User: How can a small helical binder settle on a surface where greasy side chains lie among charged ones? It has to cover the first kind without stranding the second away from water. The target is a sulfurtransferase from Verrucomicrobiae.

Target: MKKIIALIAVIFAVNVQAGEYPDISIADLEKAIKSGKVAIIDVNGKNSYTKRGHIPGAVSFSNKDALAKQLSKVGKDTLVVAYCGSSRCSAYKRGASAAEALGYKNVKHLSAGIAGWIKAGKKVAKK

Starting binder: SIEEEMRYIRRSLKRIVKEAMRKKKKGYSDEELDRELRRMLKKNGIELTDEEIQILVKAMNLGIAELAEALILVAIEQKLKQ

The two are predicted to dock like this:
Amino acid sequence: MKKIIALIAVIFAVNVQAGEYPDISIADLEKAIKSGKVAIIDVNGKNSYTKRGHIPGAVSFSNKDALAKQLSKVGKDTLVVAYCGSSRCSAYKRGASAAEALGYKNVKHLSAGIAGWIKAGKKVAKK
Amino acid sequence: SIEEEMRYIRRSLKRIVKEAMRKKKKGYSDEELDRELRRMLKKNGIELTDEEIQILVKAMNLGIAELAEALILVAIEQKLKQ
Repeated sequence: MKKIIALIAVIFAVNVQAGEYPDISIADLEKAIKSGKVAIIDVNGKNSYTKRGHIPGAVSFSNKDALAKQLSKVGKDTLVVAYCGSSRCSAYKRGASAAEALGYKNVKHLSAGIAGWIKAGKKVAKK
Repeated sequence: SIEEEMRYIRRSLKRIVKEAMRKKKKGYSDEELDRELRRMLKKNGIELTDEEIQILVKAMNLGIAELAEALILVAIEQKLKQ
């Protein structure tokens, strides 16, 4: 009994692994956007968000009030996607870990980032 | 009015969170921060759930206290308007 309890505790700790988030493809993210059941966090800073652009419906991690409003509109099991510049960027982890800490259970990373999104010919928003 | 109550709660919670962050910077443990948050919330007549307080402590450790504060304020306002 003691070993089983200790093993369960270790398994739960490992399963939560901070800073590790499943990837989502551009195609699957587009499907989620179309369904309207996703929150999207842009972790590229305010200048990139407005000038380079962001994925339609994304809210900047720098705008805490807008992000709180977006997150409050979705349930804790709803998909939350964090992204930054490209597959070499790890800044998305700040947005992903924030969503996880706030109790959101289905958090993923778009590894393509805003650069991959644009390279794939997808529309961006700038407002 | 609800608007007056929300202004009070928003101002007070911002001040409480800022004070808790100063104590965190001085080396307060998570348990001490939880206790201080509860004390300051009670003093100001603000009720948060245990989960909301735990989220605030975790958010302070992650540098996202302002985001957690904003999310909690939205939840409070929604409840007041029901």

Model: The structures here are models, so every effect on binding is a prediction, with no measurement behind it. At the start, the binder's third helix rests I55 on target L102 and K58 on target A101. Its fourth helix supplies I64, E66, L67, L71 and V74, which lie against target K64, L67, A68, L71, S72, A98 and L102. Each round compares a mutation with the template, the best design so far.

User: What does G63E do in the binder's fourth helix?

Model: The predicted effect is neutral, so the template stays. Neither glycine nor glutamate makes a steady contact with the target. In this pose, the new charge seems to have no partner.

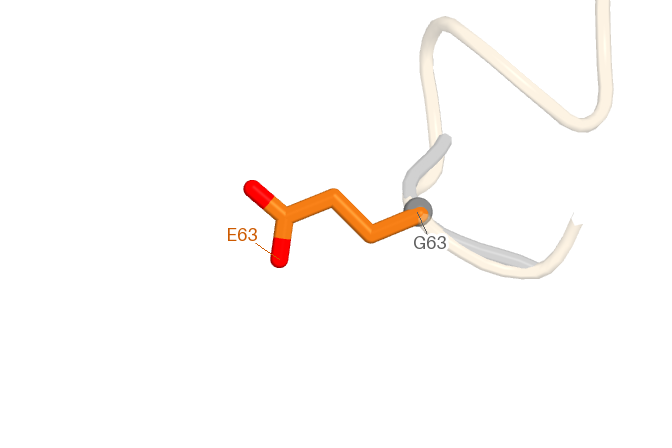
Binder G63E, old side chain in gray and new in orange, with no target residue (blue in the close-ups) near enough to draw. In every panel, a dashed line is a polar contact in that particular model; only those that persist from model to model count as bonds in the text.

User: And I64L, next door?

Model: Its predicted effect is negative, and isoleucine is kept. Both residues sit against target A98, so the contacts don't explain the loss. Leucine branches one carbon farther from the backbone, and that shape may fit less snugly.

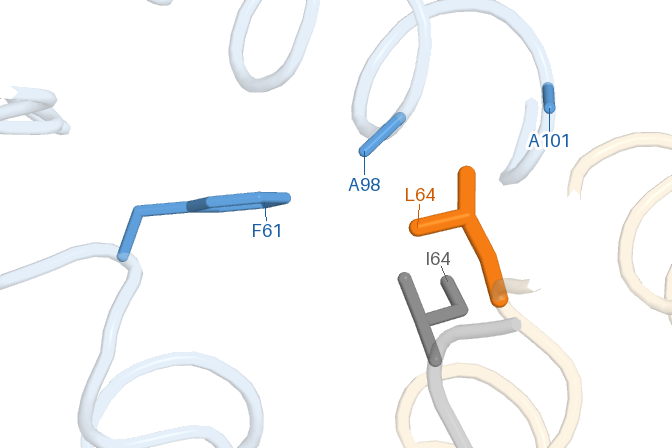
Binder I64L beside target F61, A98 and A101.

User: What about A65M, on the same helix?

Model: The prediction is essentially unchanged, and so is the template. Like alanine, methionine has no lasting contact with the target, so its extra hydrophobic surface apparently goes unused.

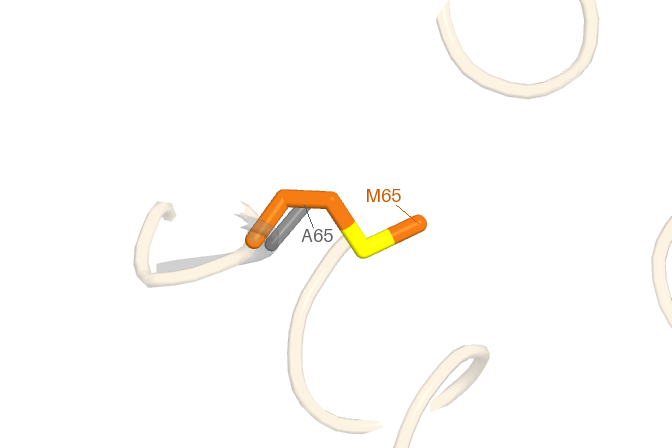
Binder A65M, the old binder overlaid on the new pose, with no target residue in range.

User: How does M60K fare, in the loop before that helix?

Model: The predicted effect is positive, and M60K enters the template. Neither residue holds a contact with the target, but the binder shifts. Binder I64 gains target A101, binder A70 meets target K64, and binder V74 reaches target A68, while binder L71 leaves target L71. The benefit looks indirect, and the contacts don't reveal why lysine brings it about.

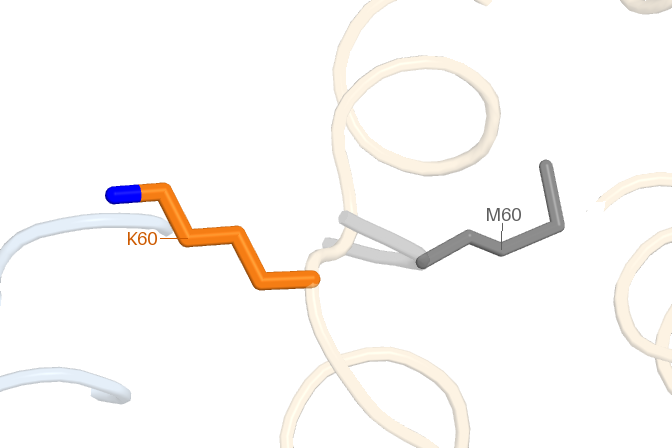
Binder M60K, the old binder overlaid on the new pose, with no target residue close by.

User: What happens with A70R, back in the fourth helix?

Model: It has a negative predicted effect and is dropped. Alanine lies against target K64. Arginine keeps that contact and adds a salt bridge to target D65, but the pose moves. Although binder L71 regains target L71, binder I64 loses target A98 and binder V74 loses target A68. The charge pair probably fails to repay the packing that a longer side chain disturbs.

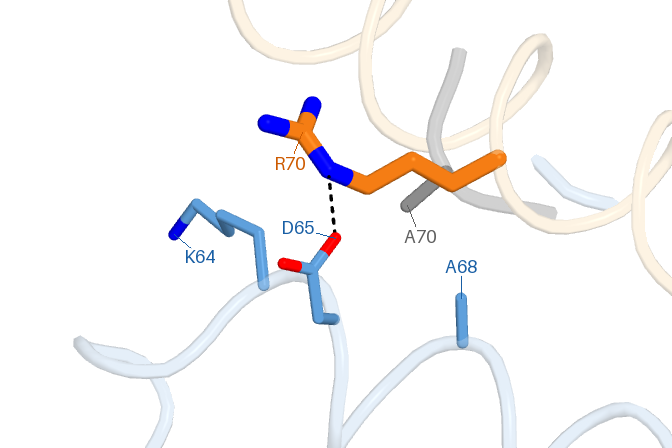
Binder A70R with target K64, D65 and A68.

User: And V74W, a turn farther along?

Model: Here the predicted effect is strongly negative, so valine stays. It rests on target A68, whereas tryptophan lies on target S72. The binder shifts, and its A70 comes away from target K64. The broad, rigid double ring may be hard to accommodate without unseating the helix.

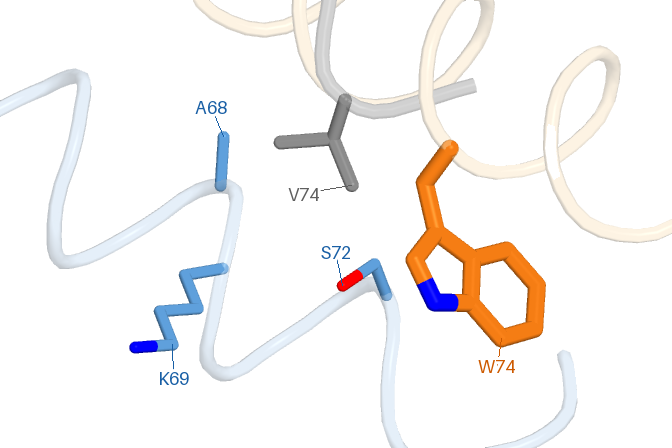
Binder V74W near target A68, K69 and S72.

User: What does L67S do?

Model: The predicted effect is large and negative, and the template holds. Binder L67 nestles among target K64, L67, A68, L71 and L102, a hydrophobic patch that plausibly includes the lysine's carbon chain. Serine only grazes target F61, K64, L67, A98 and L102, and the pose changes. It is likely too short and polar to fill the space.

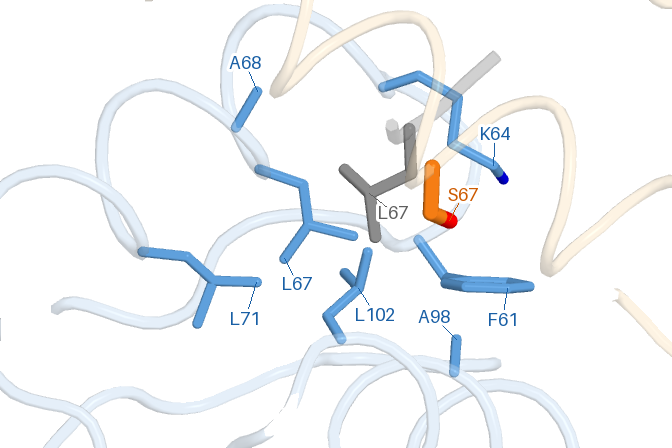
Binder L67S among target F61, K64, L67, A68, L71, A98 and L102.

User: And L67Q?

Model: That too is strongly negative in the prediction, and leucine remains. With glutamine, the model finds no reliable placement for the binder, so there are no new contacts to read. Glutamine is near leucine in size, which suggests that a polar amide suits this greasy patch poorly.

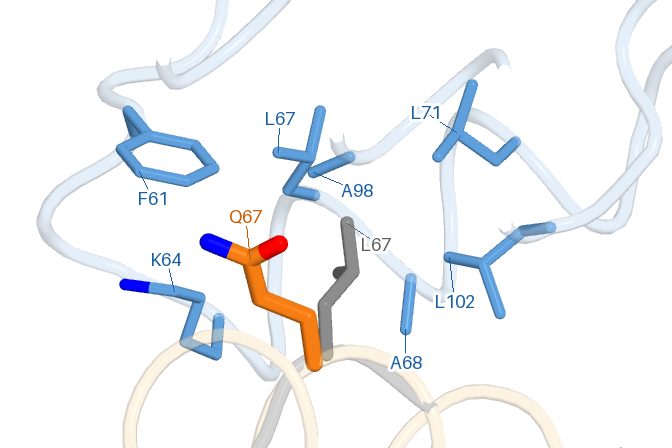
Binder L67Q, overlaid on the earlier design's pose, with target F61, K64, L67, A68, L71, A98 and L102.

User: How about L71M, one turn along the helix?

Model: This mutation has a positive predicted effect and joins M60K in the template. Leucine touches target A68, S72 and L102. In a shifted pose, methionine keeps target A68 and trades the others for target L71 and Y104, a loop residue. Its longer, flexible chain probably reaches farther, and sulfur generally sits well against aromatic rings.

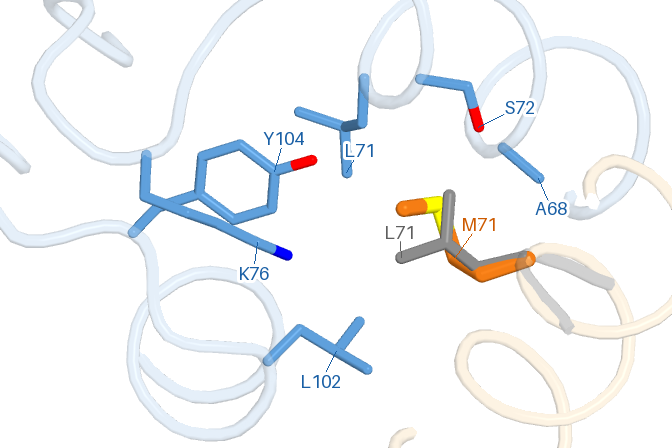
Binder L71M with target A68, L71, S72, K76, L102 and Y104.

User: What follows from M71G?

Model: A large negative effect is predicted, so methionine is retained. Glycine gives up the packing on target L71 and Y104 and merely brushes target A68. Removing the side chain presumably leaves a gap, and glycine can also loosen a helix.

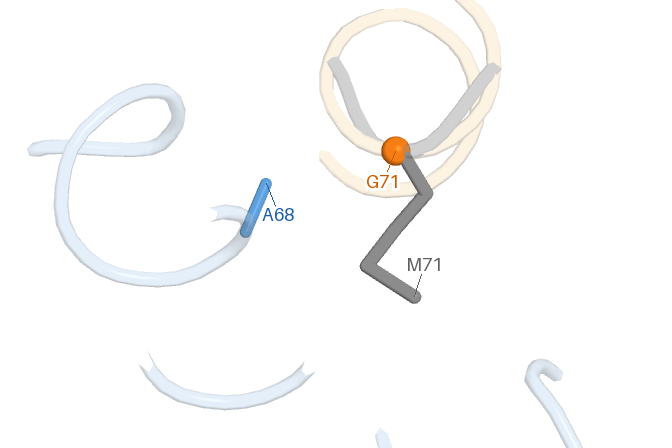
Binder M71G beside target A68, the old binder overlaid on the new pose.

User: What about L67M?

Model: The predicted effect is sharply negative, and the mutation is set aside. In this template, leucine contacts target K64, L67, A68, A98 and L102. Methionine keeps all but target A98, while binder A70 loses target K64. Those modest changes hardly explain so large a drop. Leucine's compact, branched shape may matter as much as its hydrophobicity.

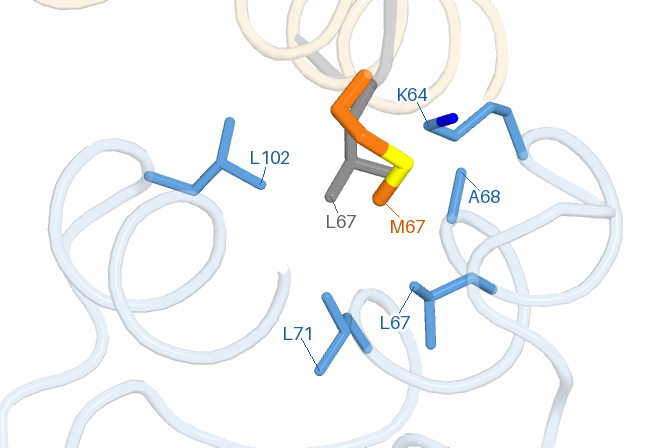
Binder L67M with target K64, L67, A68, L71 and L102, the old binder overlaid on the new pose.

User: And A68G, in the binder's fourth helix?

Model: It comes out neutral in the prediction, leaving the template as it is. Alanine and glycine both just skim target L102, though binder L67 loses target A98. The methyl group seems to contribute little.

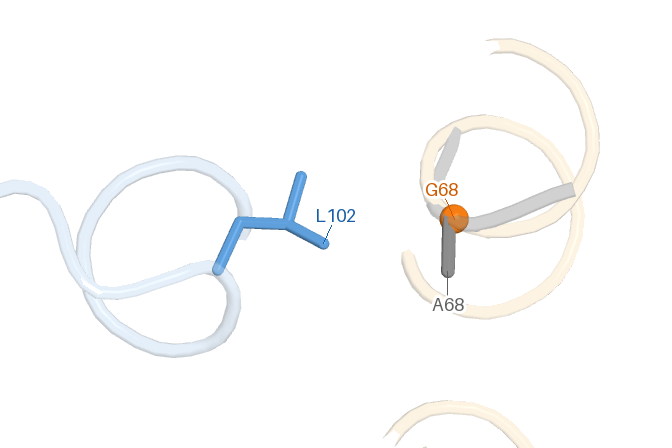
Binder A68G next to target L102.

User: How does A70Q turn out?

Model: Its predicted effect is strongly negative, so alanine stays. The packing on target K64 gives way to glancing contacts with target K64, D65 and A68. Binder L67 also loses target A98, and binder V74 loses target A68. As with arginine, a longer side chain seems to disrupt its neighbors, this time with no salt bridge in return.

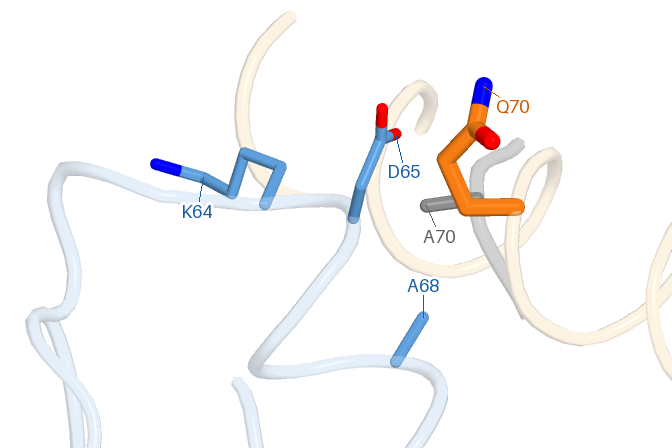
Binder A70Q with target K64, D65 and A68.

User: What does L67K do?

Model: The effect is predicted to be heavily negative, and leucine is kept. Lysine lies against target F61, L67 and L102 but lacks leucine's contacts with target K64, A68 and A98. Binder A70 also parts from target K64. An unbranched chain with a charged tip is probably a poor match for this hydrophobic patch.

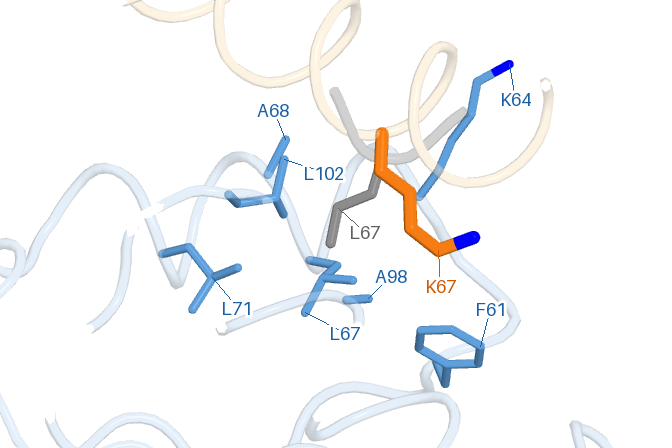
Binder L67K among target F61, K64, L67, A68, L71, A98 and L102.

User: And G63E, on the present template?

Model: Now the predicted effect is positive, and G63E is carried forward. Glycine only grazes target K64, while glutamate rests on target F61 and forms a salt bridge with target R94. Binder L67 does lose target A98. The template has acquired M60K and L71M since the first round, and their shifts in pose may have brought these partners within reach.

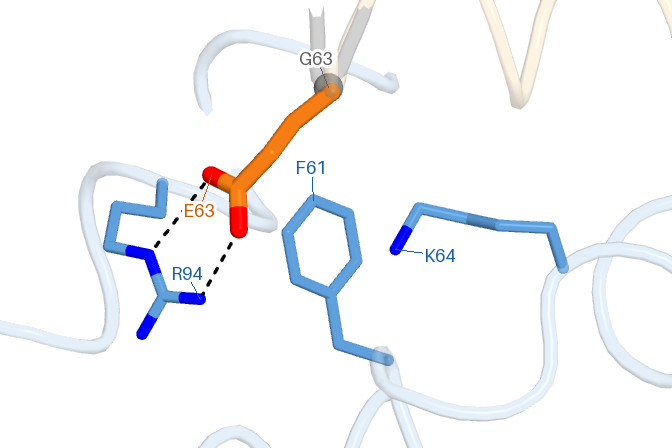
Binder G63E with target F61, K64 and R94.

User: What about V74Y?

Model: The predicted effect is neutral, so the template keeps valine. Tyrosine exchanges target A68 for target K69 and S72, and binder M71 also gains target S72. The new contacts seem only to offset the old one. Bulk alone therefore can't explain the tryptophan result, though that came on an earlier template.

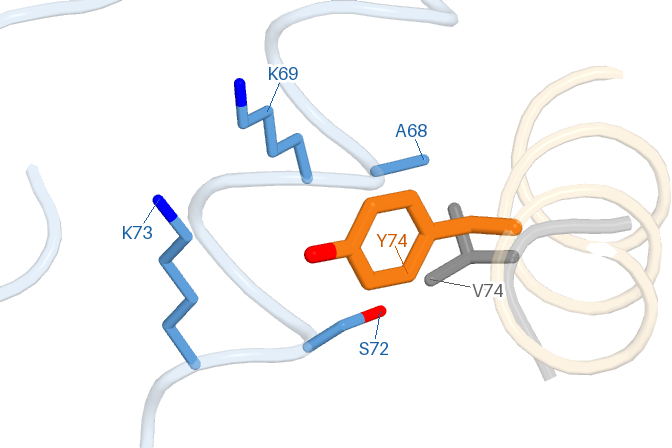
Binder V74Y near target A68, K69, S72 and K73.

User: Which design is best overall?

Model: It carries M60K, G63E and L71M. Its predicted effect relative to the start is strongly positive, and its interface is modeled with confidence.

Final binder: SIEEEMRYIRRSLKRIVKEAMRKKKKGYSDEELDRELRRMLKKNGIELTDEEIQILVKAKNLEIAELAEAMILVAIEQKLKQ

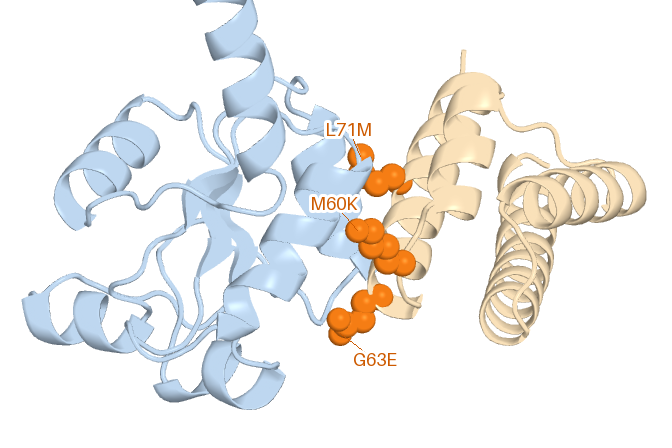
The final complex, target in pale blue and binder in pale orange, with side chains that differ from the start as orange spheres.

User: So what does this target want from a binder?

Model: The predictions favor a helix with a closely fitted hydrophobic face. At its center, binder L67 covers target K64, L67, A68 and L102, and serine, glutamine, lysine and even methionine all do far worse. Binder position 71 favors methionine, which reaches target A68, L71, L102 and Y104. Position 64 favors isoleucine over leucine, against target A98 and A101.

Around that core, the models prefer a small alanine at binder position 70, against target K64. Valine suffices at binder position 74, on target A68, with tyrosine tolerated. Glutamate at binder position 63 helps when the pose lets it reach target F61 and R94, and lysine at 60 seems to help indirectly. Binder positions 65 and 68 are indifferent to the changes tried.

The predictions argue against polar groups at binder position 67, long side chains at 70, glycine at 71 and tryptophan at 74. A salt bridge appears worthwhile only when the hydrophobic packing largely survives.